The target was a thioredoxin domain-containing protein from Paenibacillus.

Target sequence: MRKHPAFRRLTMGSVTVIELTEEDLIRKVGEREGEFAVLVYTPLCGTCKLALRMFGIVSEAIPGMAVYQCNINFAPMAVRTWNLTTVPSVLLFNEGQLIDRLNRIQSVDALFRFFKRETNGDT

Starting binder sequence: PKMSLEEALKLLAKESGNEEKAEQAKEYFELSEEEAFKKTRELFGDDDEDQFPLFFSFIVFYQRYLRPQ

Computed backbone of the complex, before any changes:
């Protein structure tokens, strides 16, 4: 039984990546959850659709990586808190802190290298 | 992480929303990156701005990181 029965196709978001509300994101950070990544996007962003699909692909390729997506049109506090001025972007959180971000999502393998850099201790 | 070609095709079909083109691209996963580029470009016309970079980028990703030995 899969743990992601709530996948949605209501917006431009990936069907394989769980959508987070601003409340959920703030809660995860406040509870200092372990490492997770969030792709921030807006529905009318031309490059966001491709980035979301690439993000979905990489998430399936790295088992055990907790990945999410967040529509920042509905996340004004997150925008202010983490200075979210560029979409699409991937935010990497660990134990209550934003530890890295990727503001250019050029390819599936560039995303993969971004994640492995953090998981392999790369700087 | 490793992924069979069958698993890769299912993932590509799912995330692209284009099962027909994913199946047609099956043989491209075994080509050189240069030949895969050419074939993937031939597969998509100008009408599909996102599909070419998604497909080609995934094929390269599969070849470099996911292909079993």
């Amino acid at each position: 039984m899969r743990k992601h029965p709530a996948f949605r196709r209501l917006t431009m978001g990936s069907v394989t990546v769980i959508e987070l509300t601003e409340e959920d994101l703030i809660r995860k950070v406040g509870e200092r959850e372990g490492e997770f990544a969030v792709l921030v996007y807006t529905p009318l962003c031309g490059t966001c659709k491709l980035a979301l699909r690439m993000f979905g692909i990489v998430s399936e390729a790295i088992p055990g990586m907790a990945v999410y997506q967040c529509n920042i049109n509905f996340a004004p506090m997150a925008v202010r808190t983490w200075n979210l001025t560029t979409v699409p972007s991937v935010l990497l959180f660990n134990e209550g802190q934003l530890i890295d971000r990727l503001n250019r999502i050029q390819s599936v393998d560039a995303l993969f290298r971004f994640f492995k850099r953090e998981t392999n201790g790369d700087t | 992480p490793k992924m069979s070609l069958e698993e890769a095709l299912k993932l590509l079909a799912k995330e692209s929303g284009n099962e027909e083109k994913a199946e047609q691209a099956k043989e491209y996963f075994e080509l050189s990156e240069e030949e895969a580029f050419k074939k993937t470009r031939e597969l998509f016309g100008d009408d599909d701005e996102d599909q070419f970079p998604l497909f080609f980028s995934f094929i390269v990703f599969y070849q470099r990181y996911l292909r079993p030995q």

Nothing here was measured; all structures and binding effects were predicted.

Trial 1 assessed p.Ser57Tyr with p.Tyr65Leu, and predicted binding was far weaker than that of the starting design, the first template. In binder helix 4, Ser57 had rested against target Ser107 and Val108 and hydrogen-bonded to the Val108 backbone, while Tyr65 had met target Phe112. The variant could not be placed reliably. Crowding at position 57 or a lost aromatic contact at 65 could have been responsible.

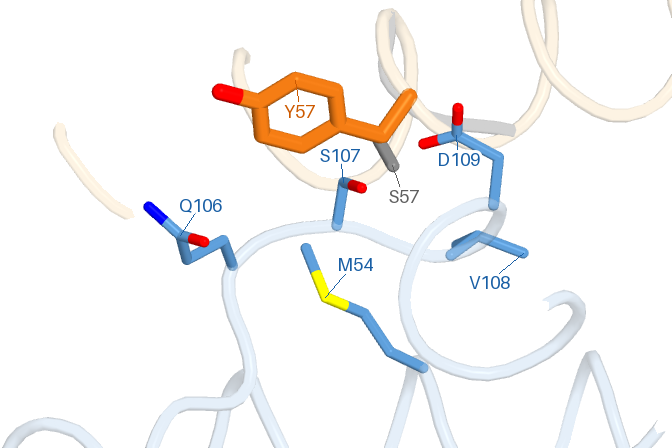
Substitution p.Ser57Tyr overlaid on the template's pose near target Ser107 and Val108, with the old side chain gray, the new one orange and target residues blue. These views use one predicted model apiece and draw its polar contacts as dashes; the text follows the consensus of the predictions, so the two can differ.

In trial 2, p.Lys14Ser with p.Ser16Gln gave a large predicted affinity loss. These helix 1 residues had only grazed the target, Lys14 at Val15 and Ser16 at Arg53. No dependable pose emerged, and such light contacts did not explain the loss.

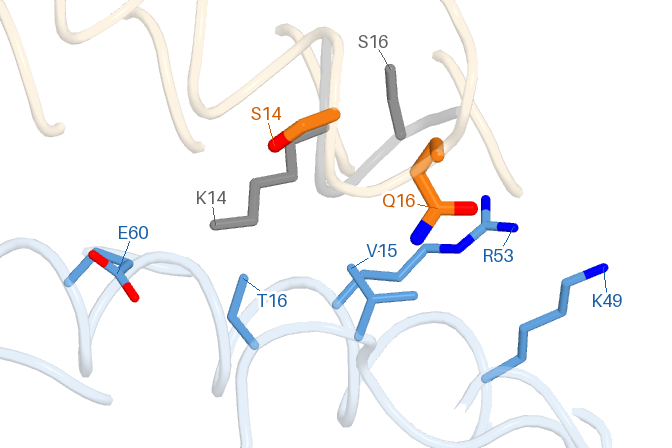
Substitutions p.Lys14Ser and p.Ser16Gln overlaid on the template's pose near target Val15, Arg53 and Glu60.

The p.Glu15Asp variant of trial 3 was predicted to be a far weaker binder than the template. Glu15, in helix 1, had lain against target Ile57 and made a backbone hydrogen bond to target Arg53. The variant's pose was uncertain. Aspartate kept the charge but was one methylene shorter, suggesting that reach and nonpolar surface mattered here.

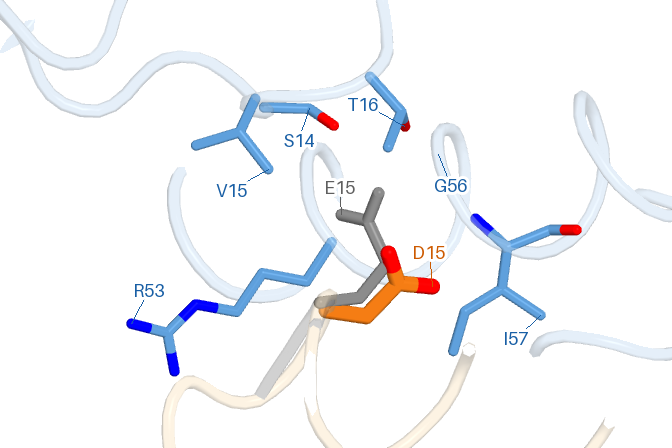
Substitution p.Glu15Asp overlaid on the template's pose near target Arg53, Gly56 and Ile57.

Trial 4 examined p.Phe56Leu with p.Val60Ile, and modelled binding was weaker than the template's. Neither helix 4 residue had touched the target consistently, yet the variant lacked a reliable pose. Disturbed packing within the binder was possible, but the contacts offered no explanation.

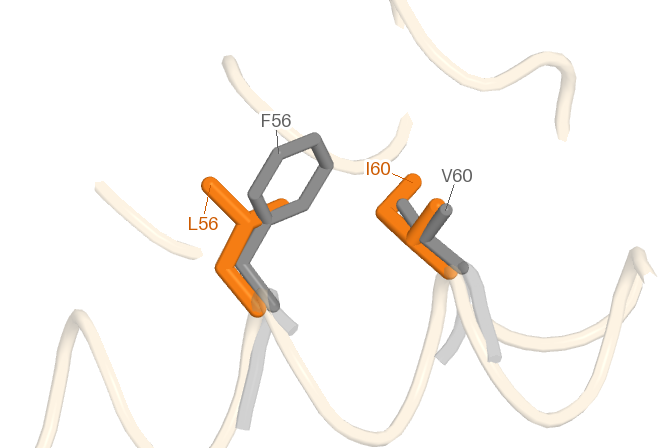
Substitutions p.Phe56Leu and p.Val60Ile, with no target residue close enough to draw.

In trial 5, p.Phe61Trp brought a predicted affinity loss. Phe61, in helix 4, had sat among target Ile57, Ala61, Val108, Asp109 and Phe112, a mostly hydrophobic patch. Tryptophan left the binding pose unsettled, perhaps because its larger ring did not fit a space suited to phenylalanine.

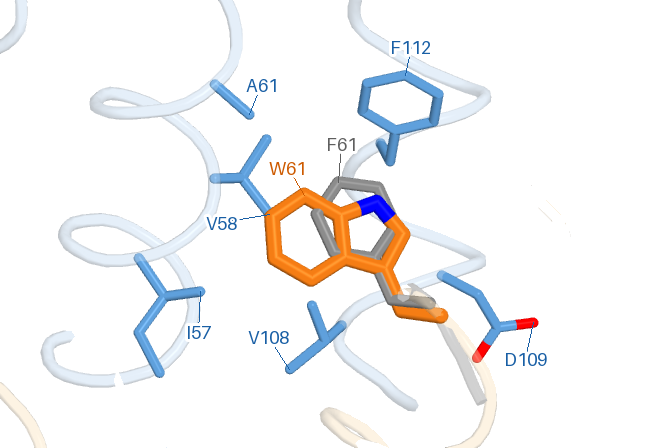
Substitution p.Phe61Trp near target Ile57, Ala61, Val108 and Phe112.

The trial 6 variant, p.Gln51Met with p.Ser57Asp, was computed to be a weaker binder than the template and had no trustworthy pose. Gln51, in helix 4, had only brushed target Arg53. Aspartate at 57 replaced the hydroxyl-bearing residue at the target's Val108 backbone with a charge near target Asp109. That was a plausible cost, though the substitutions were not tested separately.

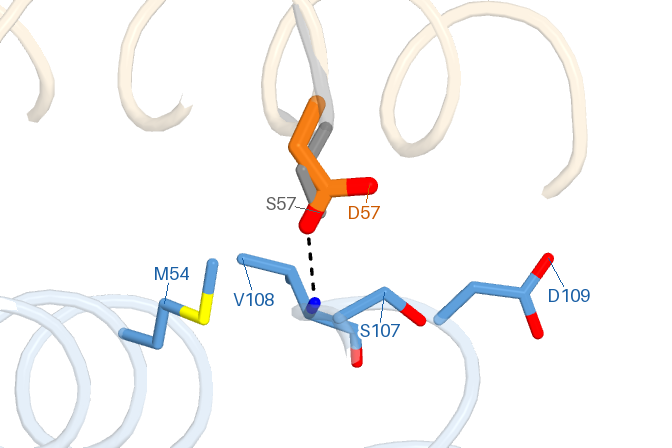
Substitution p.Ser57Asp near target Ser107, Val108 and Asp109.

Trial 7 assessed p.Asp50Glu, whose predicted binding was on par with the template's. Asp50, in helix 4, had leaned on target Leu50, which the longer glutamate only skimmed. The close contact seemed dispensable, and Asp50 stayed.

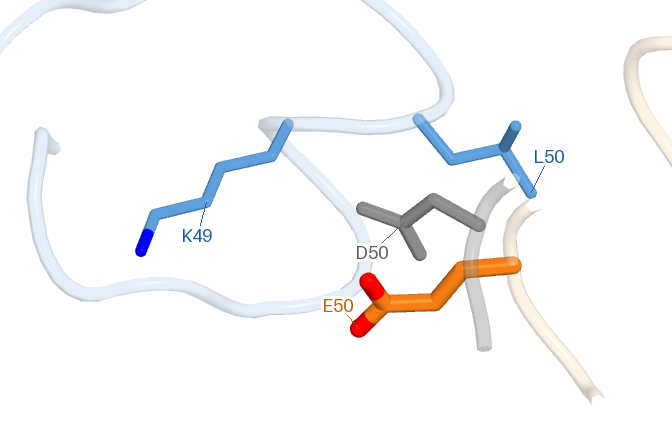
Substitution p.Asp50Glu near target Lys49 and Leu50.

In trial 8, p.Pro53Arg with p.Leu54Glu produced a large predicted affinity loss. Both helix 4 residues had covered target Leu50, and Leu54 had also reached target Arg53 and Met54. The variant found no clear pose. Placing charges against this largely nonpolar surface was probably costly, although neither substitution could be singled out.

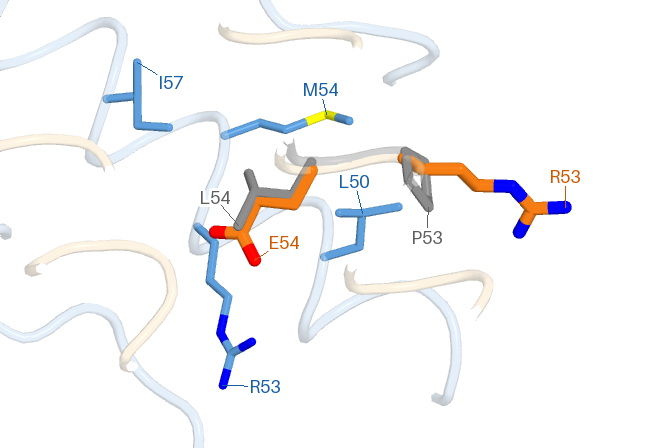
Substitutions p.Pro53Arg and p.Leu54Glu overlaid on the template's pose near target Leu50, Arg53 and Met54.

The p.Ser16Asn variant of trial 9 was expected to be a far weaker binder than the template. Serine's glancing contact with target Arg53 gave way to an uncertain pose. That contact alone could not account for the loss, but the position may have needed a small side chain, which would also fit trial 2.

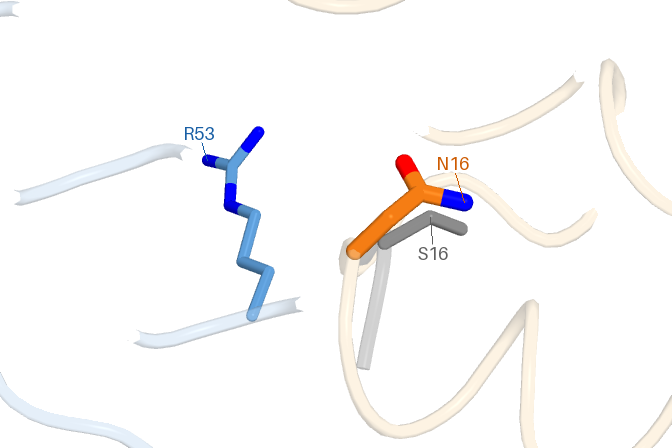
Substitution p.Ser16Asn near target Arg53.

Trial 10 examined p.Leu11Met with p.Lys14Gln, and computed binding was far weaker than the template's. Leu11, in helix 1, had nestled against target Ile57 and Glu60, while Lys14 lay at the edge of target Val15. No reliable complex was modelled. Losing either leucine's branched shape or the positive charge near the target's Glu60 might have contributed.

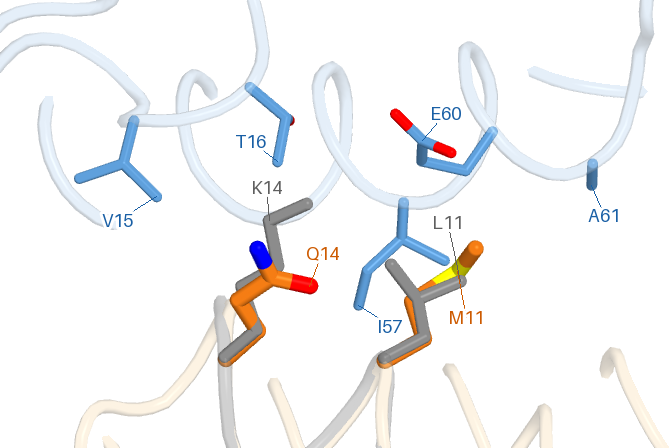
Substitutions p.Leu11Met and p.Lys14Gln overlaid on the template's pose near target Val15, Ile57 and Glu60.

In trial 11, p.Lys14Arg with p.Arg64Lys left predicted affinity about level with the template's. Arg14 formed a salt bridge with target Glu60, where lysine had only grazed target Val15. Lys64, in helix 4, kept the salt bridge to target Asp109 and, like arginine, lay near the positive target Arg113. Preserving both charges appeared tolerable, but the new bridge brought no net benefit, and the template was retained.

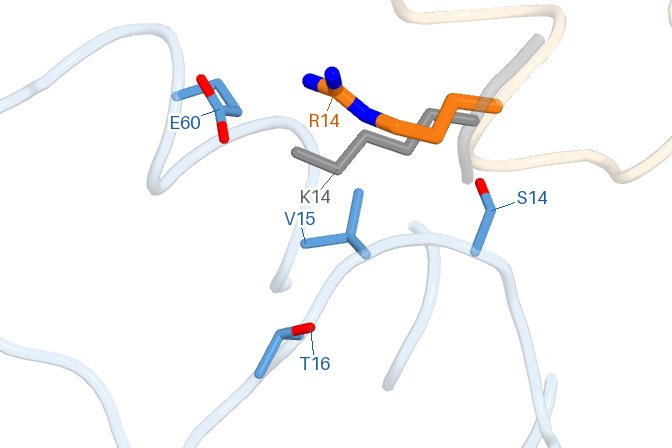
Substitution p.Lys14Arg near target Val15 and Glu60.

The p.Glu15Tyr variant of trial 12 was predicted to be a far stronger binder than the template. Glutamate had contacted target Arg53 and Ile57. Tyrosine spread across target Val15, Gly56, Ile57 and Glu60, with hydrogen bonds to the Gly56 backbone and to Glu60. Binder Lys14 also gained a salt bridge to target Glu60.

Glycine has no side chain, so the ring probably found room to lie close against the target helix, burying nonpolar surface while still offering a polar group. Removing a negative charge near the target's Glu60 may also have helped. This variant became the template.

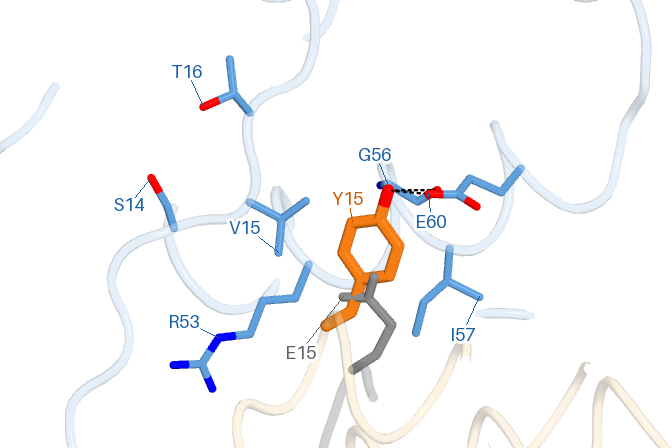
Substitution p.Glu15Tyr near target Val15, Gly56, Ile57 and Glu60.

Trial 13 assessed p.Asp46Glu with p.Pro53Ile, and predicted binding was stronger than that of the new template. Position 46, in a binder loop, made no lasting target contact before or after. Ile53 lay on target Leu50, as proline had. Elsewhere, binder Asp50 regained contact with target Leu50 and Phe58 reached target Val108, while Pro1 lost a contact with target Phe112.

Isoleucine may have offered a better hydrophobic partner or a more regular helix 4, but its effect was not isolated. Both substitutions were carried into the template.

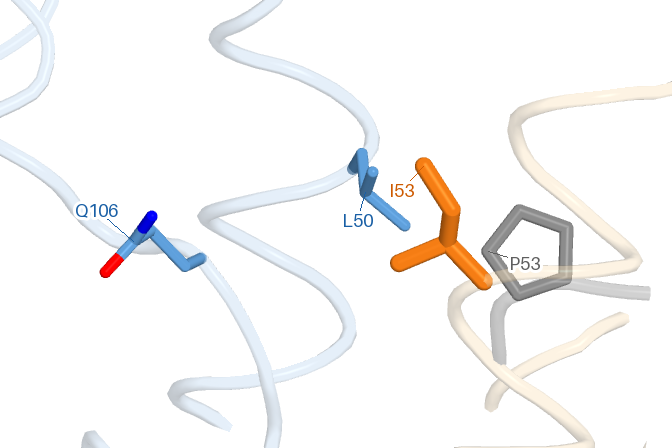
Substitution p.Pro53Ile near target Leu50 and Gln106.

In trial 14, p.Glu23Lys resulted in predicted affinity parity. Neither side chain at this helix 2 position engaged the target steadily, which probably made the charge reversal harmless. Binder Pro1 touched target Phe112 again without evident benefit, and the template stood.

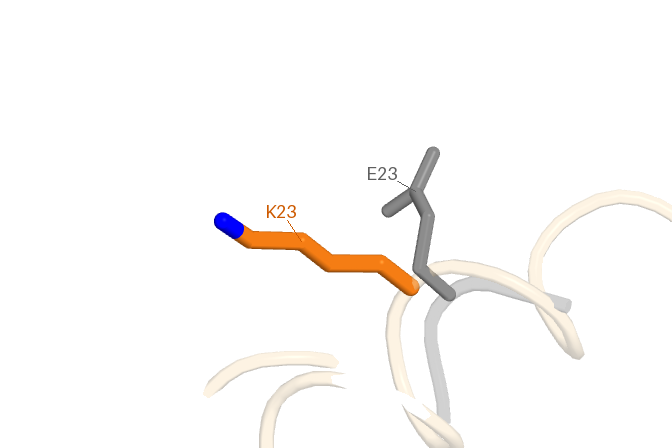
Substitution p.Glu23Lys, with no target residue close enough to draw.

The p.Pro1Asn variant of trial 15 was much the same as the template in modelled binding. The N-terminal proline had rested on target Ala61, whereas asparagine only brushed target Ala61 and Pro63. The terminus seemed to contribute little, and proline was kept.

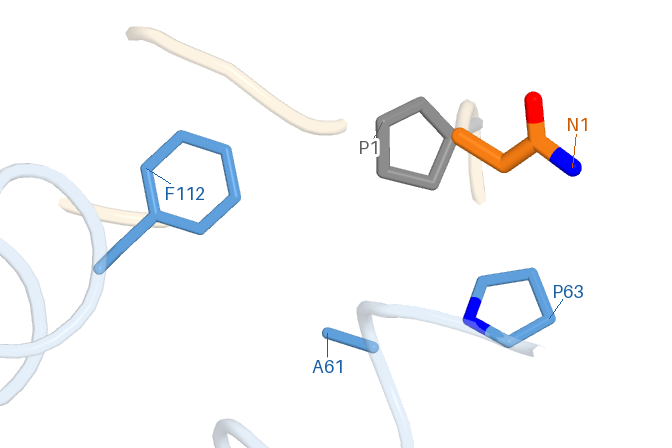
Substitution p.Pro1Asn near target Ala61, Pro63 and Phe112.

Trial 16 examined p.Glu27Pro, and computed binding was on par with the template's. Position 27, in helix 2, had no stable target contact in either form, and binder Pro1 again picked up target Phe112. Proline often disrupts helices, but any distortion here apparently spared the interface. The substitution was not adopted.

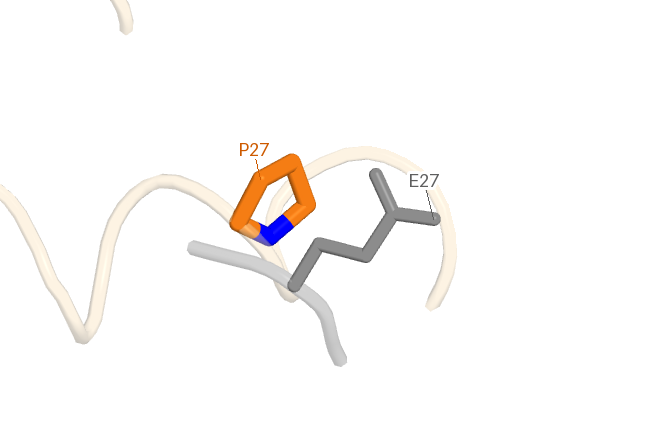
Substitution p.Glu27Pro, with no target residue close enough to draw.

In trial 17, p.Thr40Ala gave neither a gain nor a loss in predicted affinity. Neither threonine nor alanine at this helix 3 position held a target contact, so trimming the side chain presumably cost the interface nothing. The template was unchanged.

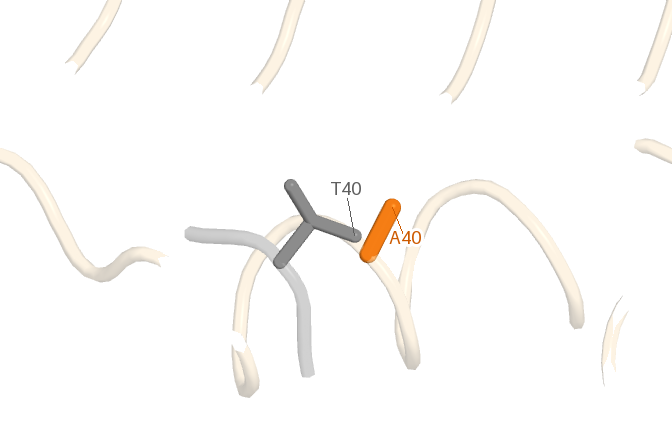
Substitution p.Thr40Ala, with no target residue close enough to draw.

The trial 18 variant, p.Pro1Asn with p.Gln63Lys, was expected to bind about as well as the template. Asn1 settled against target Pro63 in place of proline's contact with target Ala61. Binder position 63, in helix 4, had no regular target partner with either residue. The result agreed with trial 15, and neither substitution was kept.

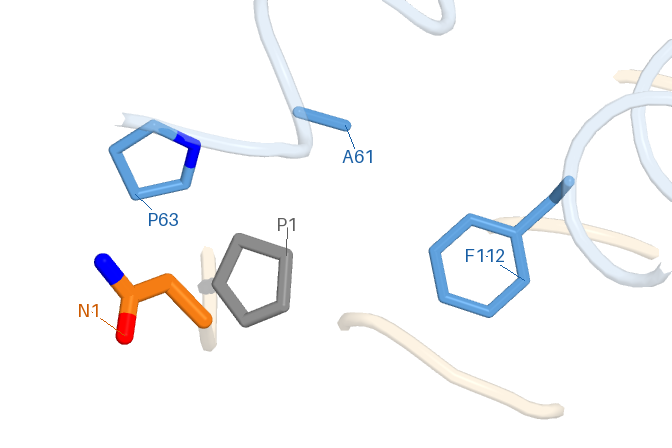
Substitution p.Pro1Asn near target Ala61, Pro63 and Phe112.

Trial 19 assessed p.Ser16Trp with p.Phe61Ile, and predicted binding was far weaker than the template's. Ser16 had by then acquired a backbone hydrogen bond to target Arg53, but tryptophan made no consistent target contact. Ile61 still met target Val108, Asp109 and Phe112 but no longer reached target Ala61. Either change could have been costly, since every earlier variant at these positions had also fared worse.

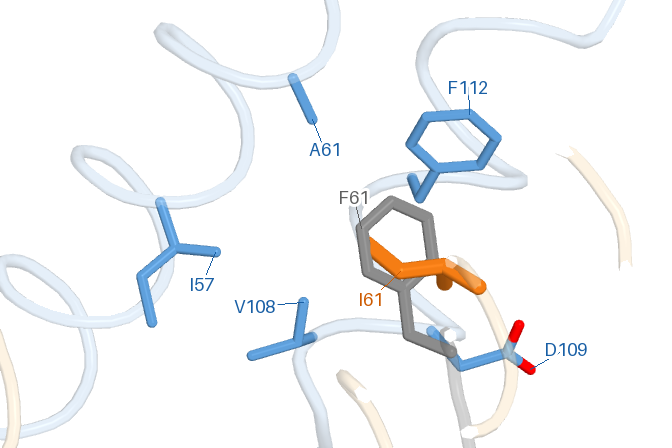
Substitution p.Phe61Ile near target Ala61, Val108, Asp109 and Phe112.

The best design overall was the template from trial 13, carrying p.Glu15Tyr, p.Asp46Glu and p.Pro53Ile. Its interface was modelled with confidence, and it was predicted to bind far more strongly than the starting design.

Final binder sequence: PKMSLEEALKLLAKYSGNEEKAEQAKEYFELSEEEAFKKTRELFGEDDEDQFILFFSFIVFYQRYLRPQ

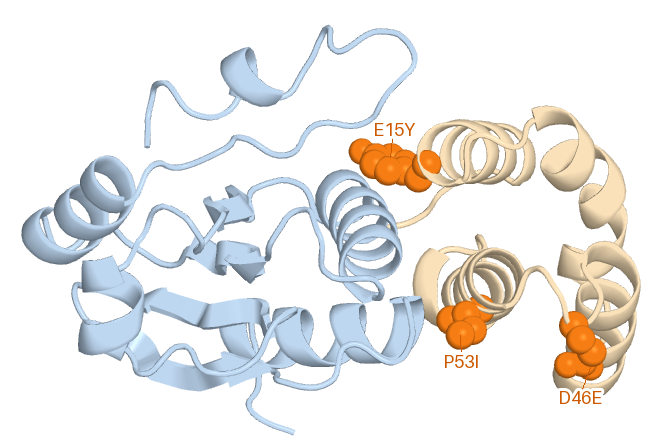
The final complex, with the target pale blue, the binder pale orange and the side chains that differ from the start shown as orange spheres.

The predictions favored a binder whose helices 1 and 4 covered the target's hydrophobic surface from Leu50 to Ala61 and around Val108 and Phe112. The clearest preference was for tyrosine at binder position 15, lying over target Gly56 and Ile57 and hydrogen-bonding to target Glu60. Nonpolar binder residues carried most of the remaining interface: Leu11 and Phe58 on target Ile57, Ile53 and Leu54 on target Leu50, Phe61 between target Ala61, Val108 and Phe112, and Tyr65 on target Phe112. Small serines were favored at binder positions 16 and 57, beside target Arg53 and the target's Val108 backbone. Positive side chains at 14 and 64 complemented target Glu60 and Asp109.

The predictions argued against aspartate at binder position 15, a larger residue at 16 and tryptophan at 61. On evidence from paired substitutions only, they also disfavored bulk or charge at 57, charges at 53 and 54, loss of the charge at 14, isoleucine at 61, and changes at 11, 56, 60 and 65. The substitutions tried at binder positions 1, 23, 27, 40, 50 and 63 made little predicted difference.